Engineer: What is the target?

Analyst: A lipoyl-binding domain-containing protein from Flammeovirga, possibly just one domain of it. The site is a largely acidic stretch of strands and loops with a helix nearby. The binder is a nanobody.

Engineer: Here are the sequences, numbered sequentially along each chain rather than by an antibody scheme.

Target: MLNISVNDKVYSILKDKQSVVIDNKNYNIEYKETHPNVFNVNHEGQRYDIEILTADTSYKNVTLKINGKKVNLEAKSKLDQLLDQLGMNTKKGSQENLIKAPMPGKVLELLCKEGDQIEENENLIILEAMKMENILKAPMSGIIKKIDTAEGNSVDKGHVLIEIEKME

Starting nanobody: QVQLQESGGGLVQSGGSLRLSCAASRNIPKLQEMGWYRQAPGNQRELVASITNAGRINYVDSVKGRFTISRDIAENTVYLQMNSLNPEDTAVYYCKGRRRTRYETNDYWGKGTQVTVSS

Co-folded model of the target and the binder:
Amino acid sequence: MLNISVNDKVYSILKDKQSVVIDNKNYNIEYKETHPNVFNVNHEGQRYDIEILTADTSYKNVTLKINGKKVNLEAKSKLDQLLDQLGMNTKKGSQENLIKAPMPGKVLELLCKEGDQIEENENLIILEAMKMENILKAPMSGIIKKIDTAEGNSVDKGHVLIEIEKME
Amino acid sequence: QVQLQESGGGLVQSGGSLRLSCAASRNIPKLQEMGWYRQAPGNQRELVASITNAGRINYVDSVKGRFTISRDIAENTVYLQMNSLNPEDTAVYYCKGRRRTRYETNDYWGKGTQVTVSS
């Protein structure tokens, strides 16, 4: 179960493919990615155009553009909620020049090469996790210094995948 | 040897649509930027649309709202959906790709595909 904060209101979310339960209500949501980070969503005859404007690497802090209107989201997993209860929630391992696996998974594809000059939000690597493709993006502009994995590799949460050298 | 291969050009009536595709050869690294240029007889080659791996998109004003650029980064492929075509869109359309490293920028060009829009 995931808690998502939108405009200071918190929703409890449980997801099963295209079915979601929000605050004990079941919703069936159809969506399609039409361009990178751009989605069409149909819900109860209403069409929503959604663009991901910014996201951290864990997708816990996301800014969306929904039909032209900006919306800020904050998501907390069950683990985050438990850590909050214990007073242990810290920003450990937030090294901006490293791309780490946010969860256990398998490297499906590398979208960059060592030496590439890349920009913030550039797609770098695709992981298969929880039977879904997860695209990891550059947190900053820079040069791909090192790639510490390969296509086909299994990786654990926190495994360093890509190192970026900041350009300035 | 062809490094970028365009497809989808042809003859279409005014008001019609075409979808262009361009794929890089397997020996080409994932490109950080891809785009489309066009050249009508007697004119200079001009940018039509470009897209980066970060999702930044540019269009020339004359095609805004009618053309849509998109890409598949994993397949090293770019697309151009051209709607509401008019005779002024008649040109050879060229695919371009760019890869940048610390020390160099490499540009790759396709051979072009003809788009002809009849009255």

How do they meet?

Analyst: Every structure and outcome here is computed, not measured. The nanobody's Lys30 in CDR1, Arg56 in CDR2, and Arg99 and Arg102 in CDR3 form salt bridges with the target's Glu109, Glu119, Asp116 and Glu165, respectively. Each design is built on the best design so far and compared with it.

Engineer: Would A54T, R56K and T101L hurt the binder's predicted grip?

Analyst: Yes, they would weaken it. The binder's Ala54 sits against the target's Glu119, Asn121 and Glu122, Arg56 pairs with Glu119, and Thr101 rests on Gly115. The variant has no reliable pose, so its contacts cannot identify a culprit.

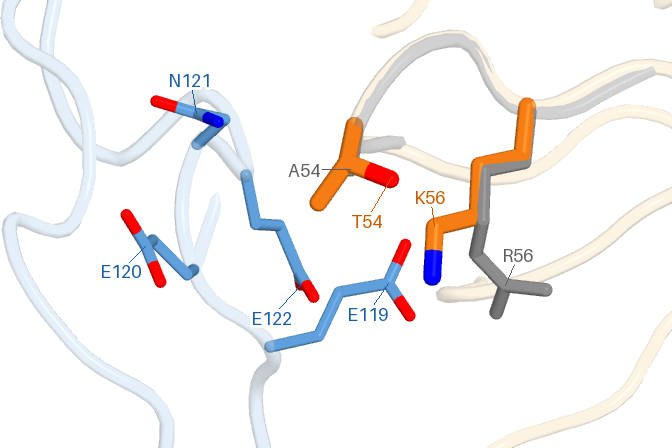
A54T and R56K near the target's Glu119 to Glu122, with old side chains gray, new ones orange and target residues blue. Each close-up shows one of several predicted models, with close polar atoms joined by dashes; the text follows the consensus of the predictions, so the two can differ.

Engineer: Do Q32L and R100H make a better or a worse binder?

Analyst: A worse one, by prediction, with no dependable pose. The binder's Gln32 and Arg100 both hydrogen-bond to the backbone of the target's Gln117. Leucine lacks Gln32's polar amide, which may contribute.

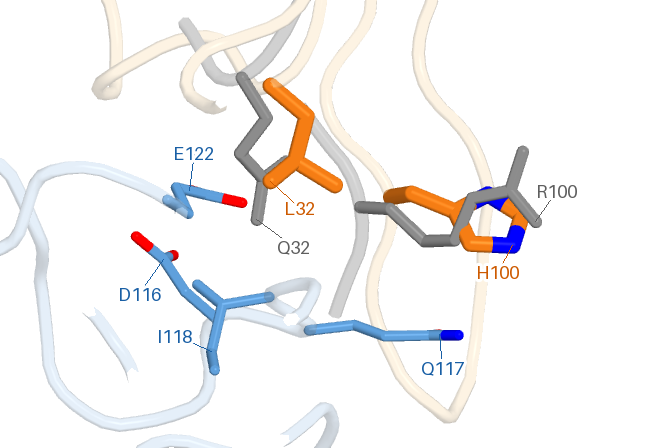
Q32L and R100H beside the target's Asp116, Gln117 and Glu122.

Engineer: With N53A and R100K, should we expect improvement?

Analyst: No, expect a decline. Alanine cannot reproduce the hydrogen bond from the binder's Asn53 to the target's Glu122, while lysine could in principle keep Arg100's backbone bond. The placement is too uncertain to confirm either.

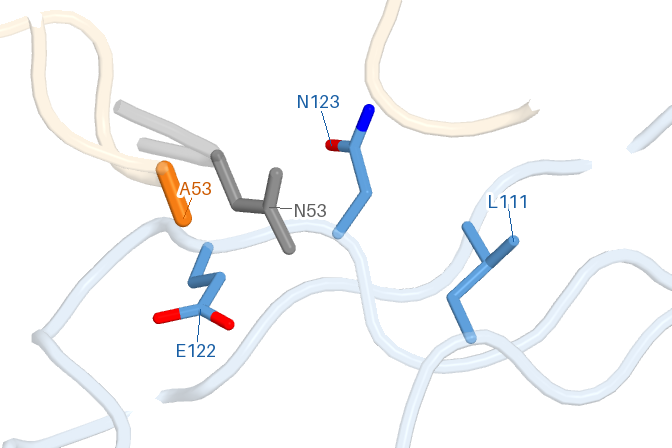
N53A near the target's Leu111, Glu122 and Asn123.

Engineer: Do N53W and R56Y sacrifice binding strength?

Analyst: Yes, predicted strength falls, and no convincing pose emerges. Bulky aromatics replace CDR2's polar partners for the target's Glu122 and Glu119, plausibly a poor match for acidic groups.

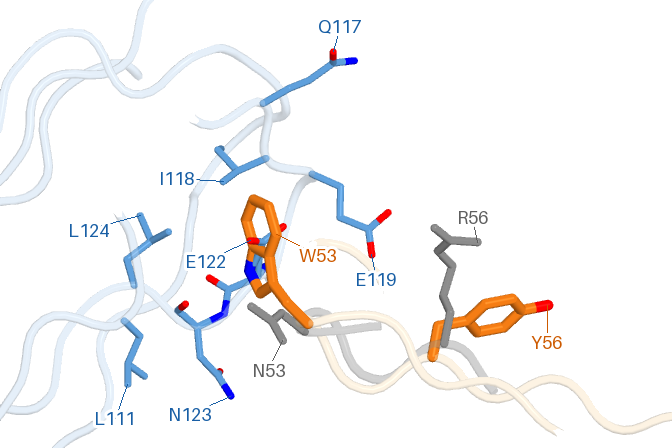
N53W and R56Y around the target's Glu119, Glu122 and Asn123.

Engineer: Say whether N53I with R102K raises binding.

Analyst: It doesn't; predicted binding drops, again without a trustworthy pose. Isoleucine gives up Asn53's hydrogen bonding. Lysine keeps the charge of Arg102, which meets the target's Glu165 and Ile143, but may not match its shape. The starting design stays best.

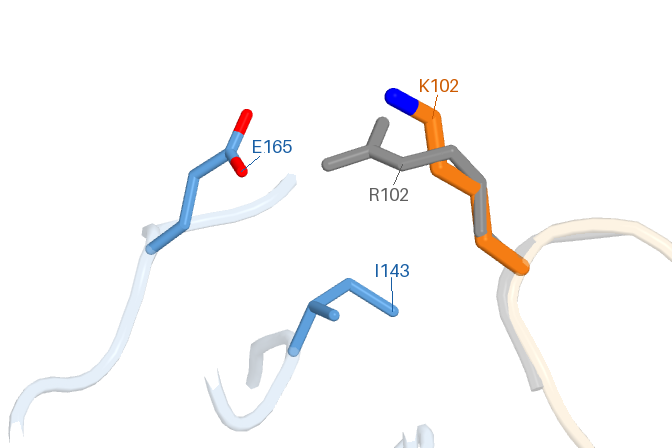
R102K beside the target's Ile143 and Glu165.

Engineer: Would P29W, T101S and R102V hurt the grip?

Analyst: No, predicted binding improves greatly, and all three carry forward. In CDR1, Pro29 has no steady contact, whereas Trp29 lies against the target's Cys112 and Lys113. In CDR3, Ser101 makes a backbone hydrogen bond to the target's Gln117. Val102 gives up the Glu165 salt bridge, still touches Ile143 and bonds backbone to backbone with Gly115. The binder's Tyr103 also gains contact with the helix at Leu79. Closer backbone pairing may help, though no substitution earns the credit alone.

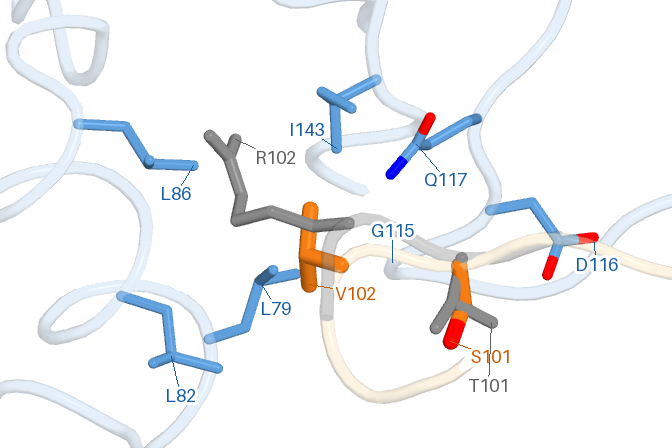
R102V and T101S near the target's Gly115, Gln117 and Ile143.

Engineer: Better or worse with S101T, V102I and Y103L?

Analyst: Worse, as modelled. Thr101 rests on the target's Gly115 and loses the Gln117 bond. Ile102 reaches the helix's Leu82, Leu83 and Leu86, but Leu103 keeps only Leu82, where tyrosine also covers Lys78 and Leu79. The added nonpolar contact apparently fails to compensate.

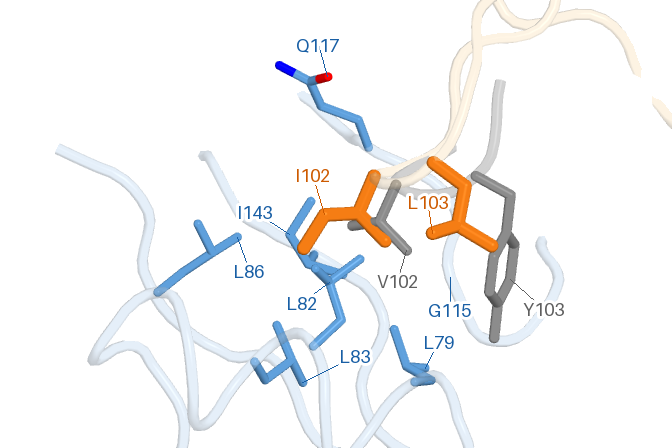
V102I and Y103L near the target's Leu79, Leu82 and Ile143.

Engineer: If we introduce N53K, A54S and R100M, should the binder improve?

Analyst: No, expect a steep decline. Lys53 trades asparagine's contacts with the target's Asn123 for a Glu122 salt bridge and a bond to Leu111's backbone. Ser54 adds a hydrogen bond to Glu119, and Met100 keeps the backbone bond to Gln117. However, the binder's Ser101 loses its own bond to Gln117, so the gains in CDR2 may come at CDR3's expense.

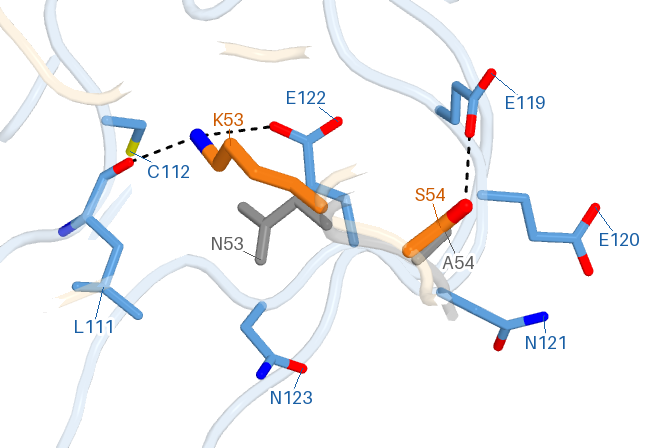
N53K and A54S near the target's Glu119, Glu122 and Asn123.

Engineer: Do R56K, R99Y and S101N sacrifice strength?

Analyst: Yes, heavily, in the prediction, leaving no credible pose. The original residues engage the target's Glu119, Asp116 and Gln117, respectively. Tyrosine avoids Arg99's like-charge approach to the target's Lys113, but cannot form the Asp116 salt bridge, a possible cost.

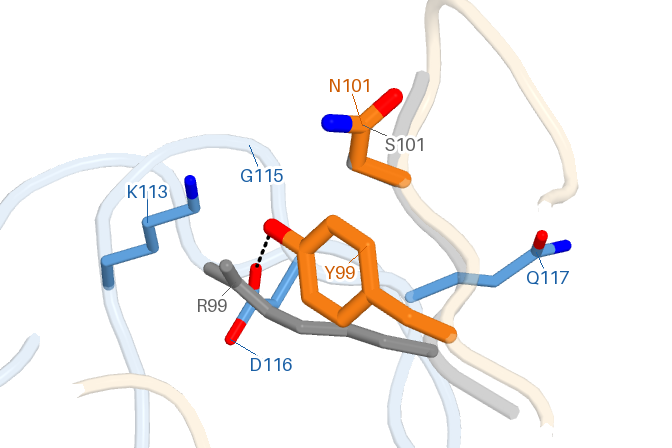
R99Y and S101N beside the target's Lys113, Asp116 and Gln117.

Engineer: Say whether K30L, S101R and Y103V raise binding.

Analyst: They don't; computed binding falls sharply and the pose is unresolved. Leucine removes the charge facing the target's Glu109, arginine adds bulk near Gln117, and valine offers the helix less surface. Any of these could matter.

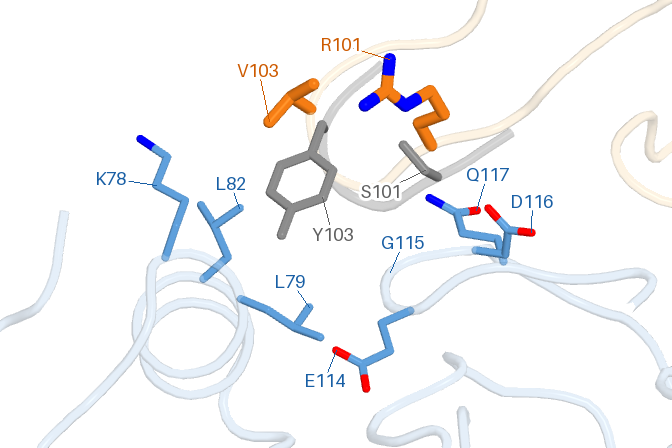
S101R and Y103V near the target's Leu79, Leu82 and Gln117.

Engineer: Would W29L and T52S hurt the grip?

Analyst: No, they bring a large predicted gain and join the best design so far. Leu29 leaves tryptophan's spot by the target's Cys112 and Lys113 for Leu111 and Asn123, which the binder's framework Ile73 no longer touches. Ser52 keeps threonine's hydrogen bond to Glu119, and the binder's Asn27 gains one to Glu109. A smaller nonpolar side chain may seat CDR1 better, though the two substitutions come together.

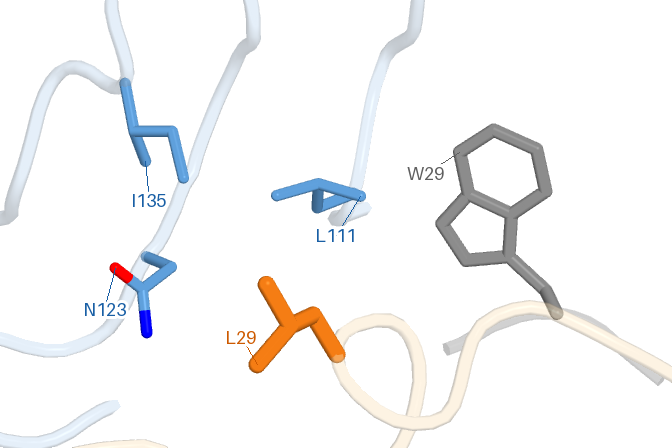
W29L beside the target's Leu111, Asn123 and Ile135.

Engineer: Do A54K, R100K and Y103V give a better or a worse binder?

Analyst: A much worse one, by prediction. Lys54 forms a salt bridge with the target's Glu119, but the binder's Ser52 loses its bond there, suggesting competition. Lys100 preserves the Gln117 contacts, while Val103 only grazes Leu82, which tyrosine packs against.

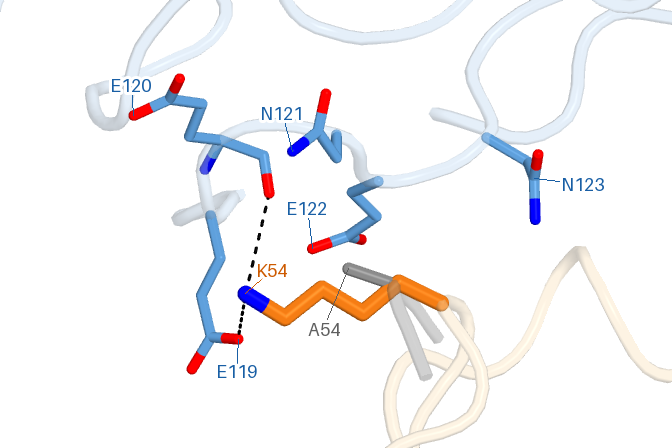
A54K near the target's Glu119, Glu120 and Asn121.

Engineer: Should we expect improvement from K30I, R99W and R100T?

Analyst: No, expect a large decline. Ile30 still touches the target's Leu111 but loses Glu109. Trp99 hydrogen-bonds to Asp116 in place of a salt bridge, and Thr100 keeps the Gln117 contacts. Losing two charge pairs on an acidic surface is a plausible cause.

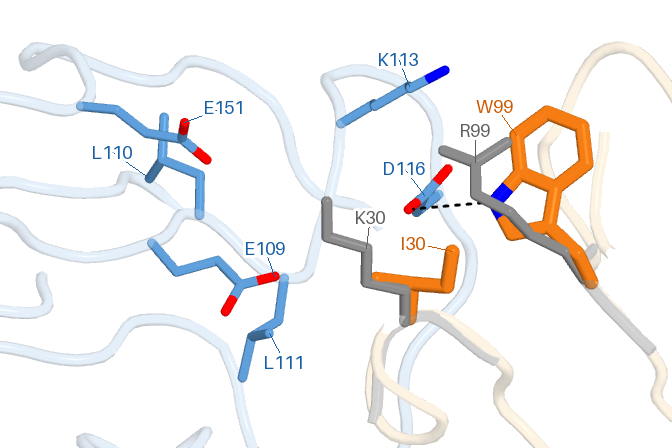
K30I and R99W near the target's Glu109, Leu111 and Asp116.

Engineer: Do K30R and A54T sacrifice strength?

Analyst: Yes, predicted strength drops greatly. Arg30 pairs with the target's Glu109 and Glu133, moving from Leu111 to Ile126, and Thr54 hydrogen-bonds to Glu119. But the pose shifts: the binder's Asn27 loses its Glu109 bond, and Leu29 stops packing against Leu111 and Asn123. That arrangement seems worth more than the added salt bridges.

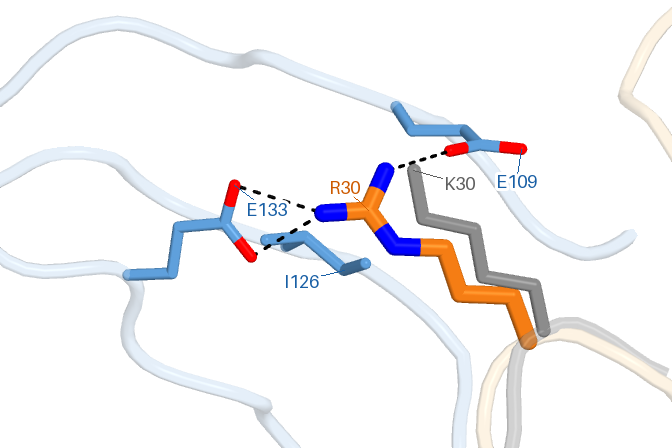
K30R near the target's Glu109, Ile126 and Glu133.

Engineer: Say whether N53D with A54V raises binding.

Analyst: It doesn't; modelled binding falls steeply, with no secure pose. The binder's Asn53 now makes several hydrogen bonds with the target's Asn123. Aspartate loses the amide donor and puts negative charge by Glu122, while valine may crowd alanine's place against Glu119 and Asn121.

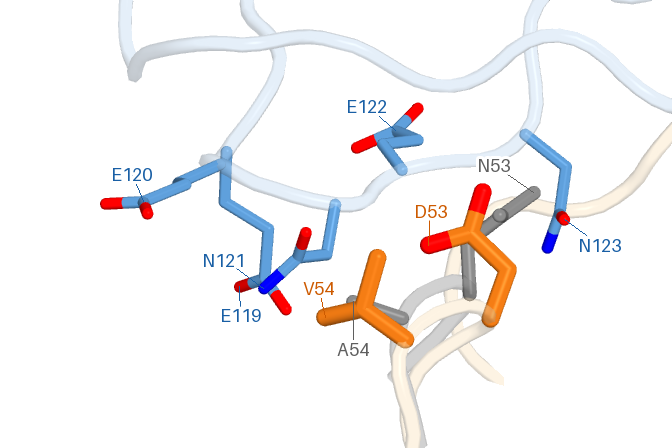
N53D and A54V along the target's Glu119 to Asn123.

Engineer: Would K30R and S52R hurt the grip?

Analyst: Yes, they would greatly weaken predicted binding. Arg52 replaces serine's hydrogen bond with salt bridges to the target's Glu119 and Glu122, and Arg30 again reaches Glu133. The pose moves, costing the same Asn27 and Leu29 contacts. K30R is common to both shifted designs, making it a suspect, though it never appears alone.

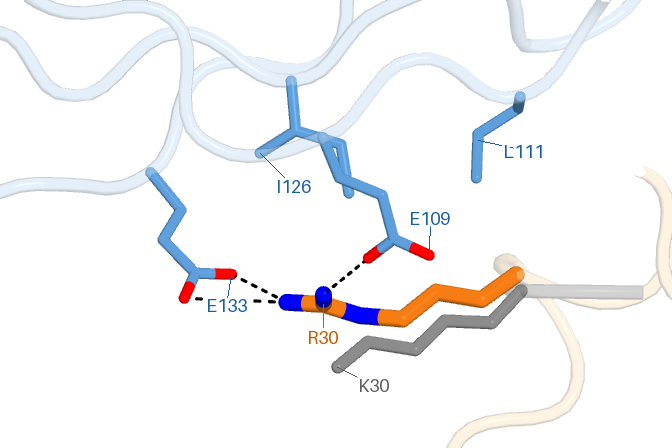
K30R near the target's Glu109, Leu111, Ile126 and Glu133.

Engineer: Better or worse with L29S, S101T and V102I?

Analyst: Much worse, as computed. Ser29 abandons the target's Leu111 and Asn123 to hydrogen-bond with Lys113, and the binder's Asn27 loses its Glu109 bond. Thr101 again lacks the Gln117 bond, while Ile102 spreads across the helix's leucines. Weaker anchoring of both loops may outweigh that extra packing.

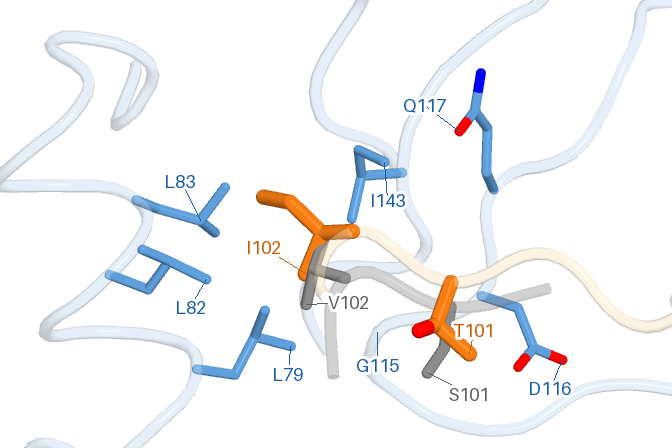
V102I and S101T near the target's Leu82, Gly115, Gln117 and Ile143.

Engineer: If we introduce S52T and Y103S, should the binder improve?

Analyst: No, expect a decline. Thr52 keeps the bond to the target's Glu119, but Ser103 loses Leu82 and merely brushes Lys113. The pose shifts, and the binder's Asn27 and Leu29 lose their earlier contacts. Tyrosine may help hold the orientation, though threonine could share the blame.

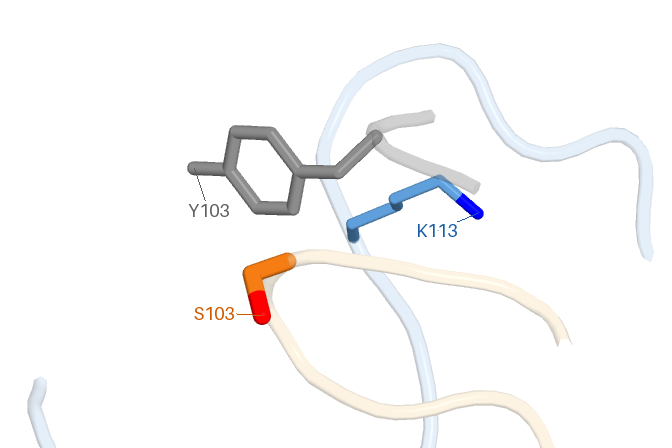
Y103S near the target's Lys113.

Engineer: Which design is best overall?

Analyst: The one carrying P29L, T52S, T101S and R102V. It is predicted to bind far better than the start, with a confidently modelled interface.

Its sequence: QVQLQESGGGLVQSGGSLRLSCAASRNILKLQEMGWYRQAPGNQRELVASISNAGRINYVDSVKGRFTISRDIAENTVYLQMNSLNPEDTAVYYCKGRRRSVYETNDYWGKGTQVTVSS

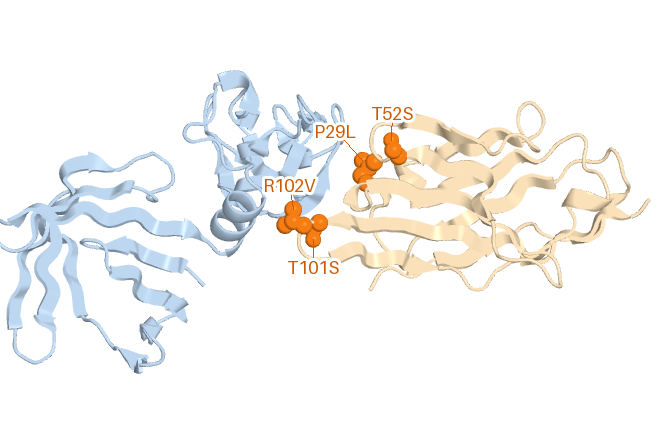
The final complex, with the target pale blue, the binder pale orange and side chains that differ from the start as orange spheres.

Engineer: What does this target want from a binder?

Analyst: In CDR1, the predictions favor a medium nonpolar Leu29 against the target's Leu111 and Asn123, with polar Asn27 and positive Lys30 meeting Glu109. In CDR2, they favor small Ser52 and Ala54 by the target's Glu119, and Asn53's neutral amide at Asn123. In CDR3, they favor positive Arg99 at the target's Asp116, backbone bonds from Arg100, Ser101 and Val102 to Gln117 and Gly115, and compact Val102 with aromatic Tyr103 against Leu82.

Since the substitutions come in groups, single-position lessons remain inferences. The predictions argue against enlarging binder positions 52, 54 and 101, replacing Asn53, shrinking Tyr103, removing the charges at 30 and 99, or adding salt bridges that displace existing contacts.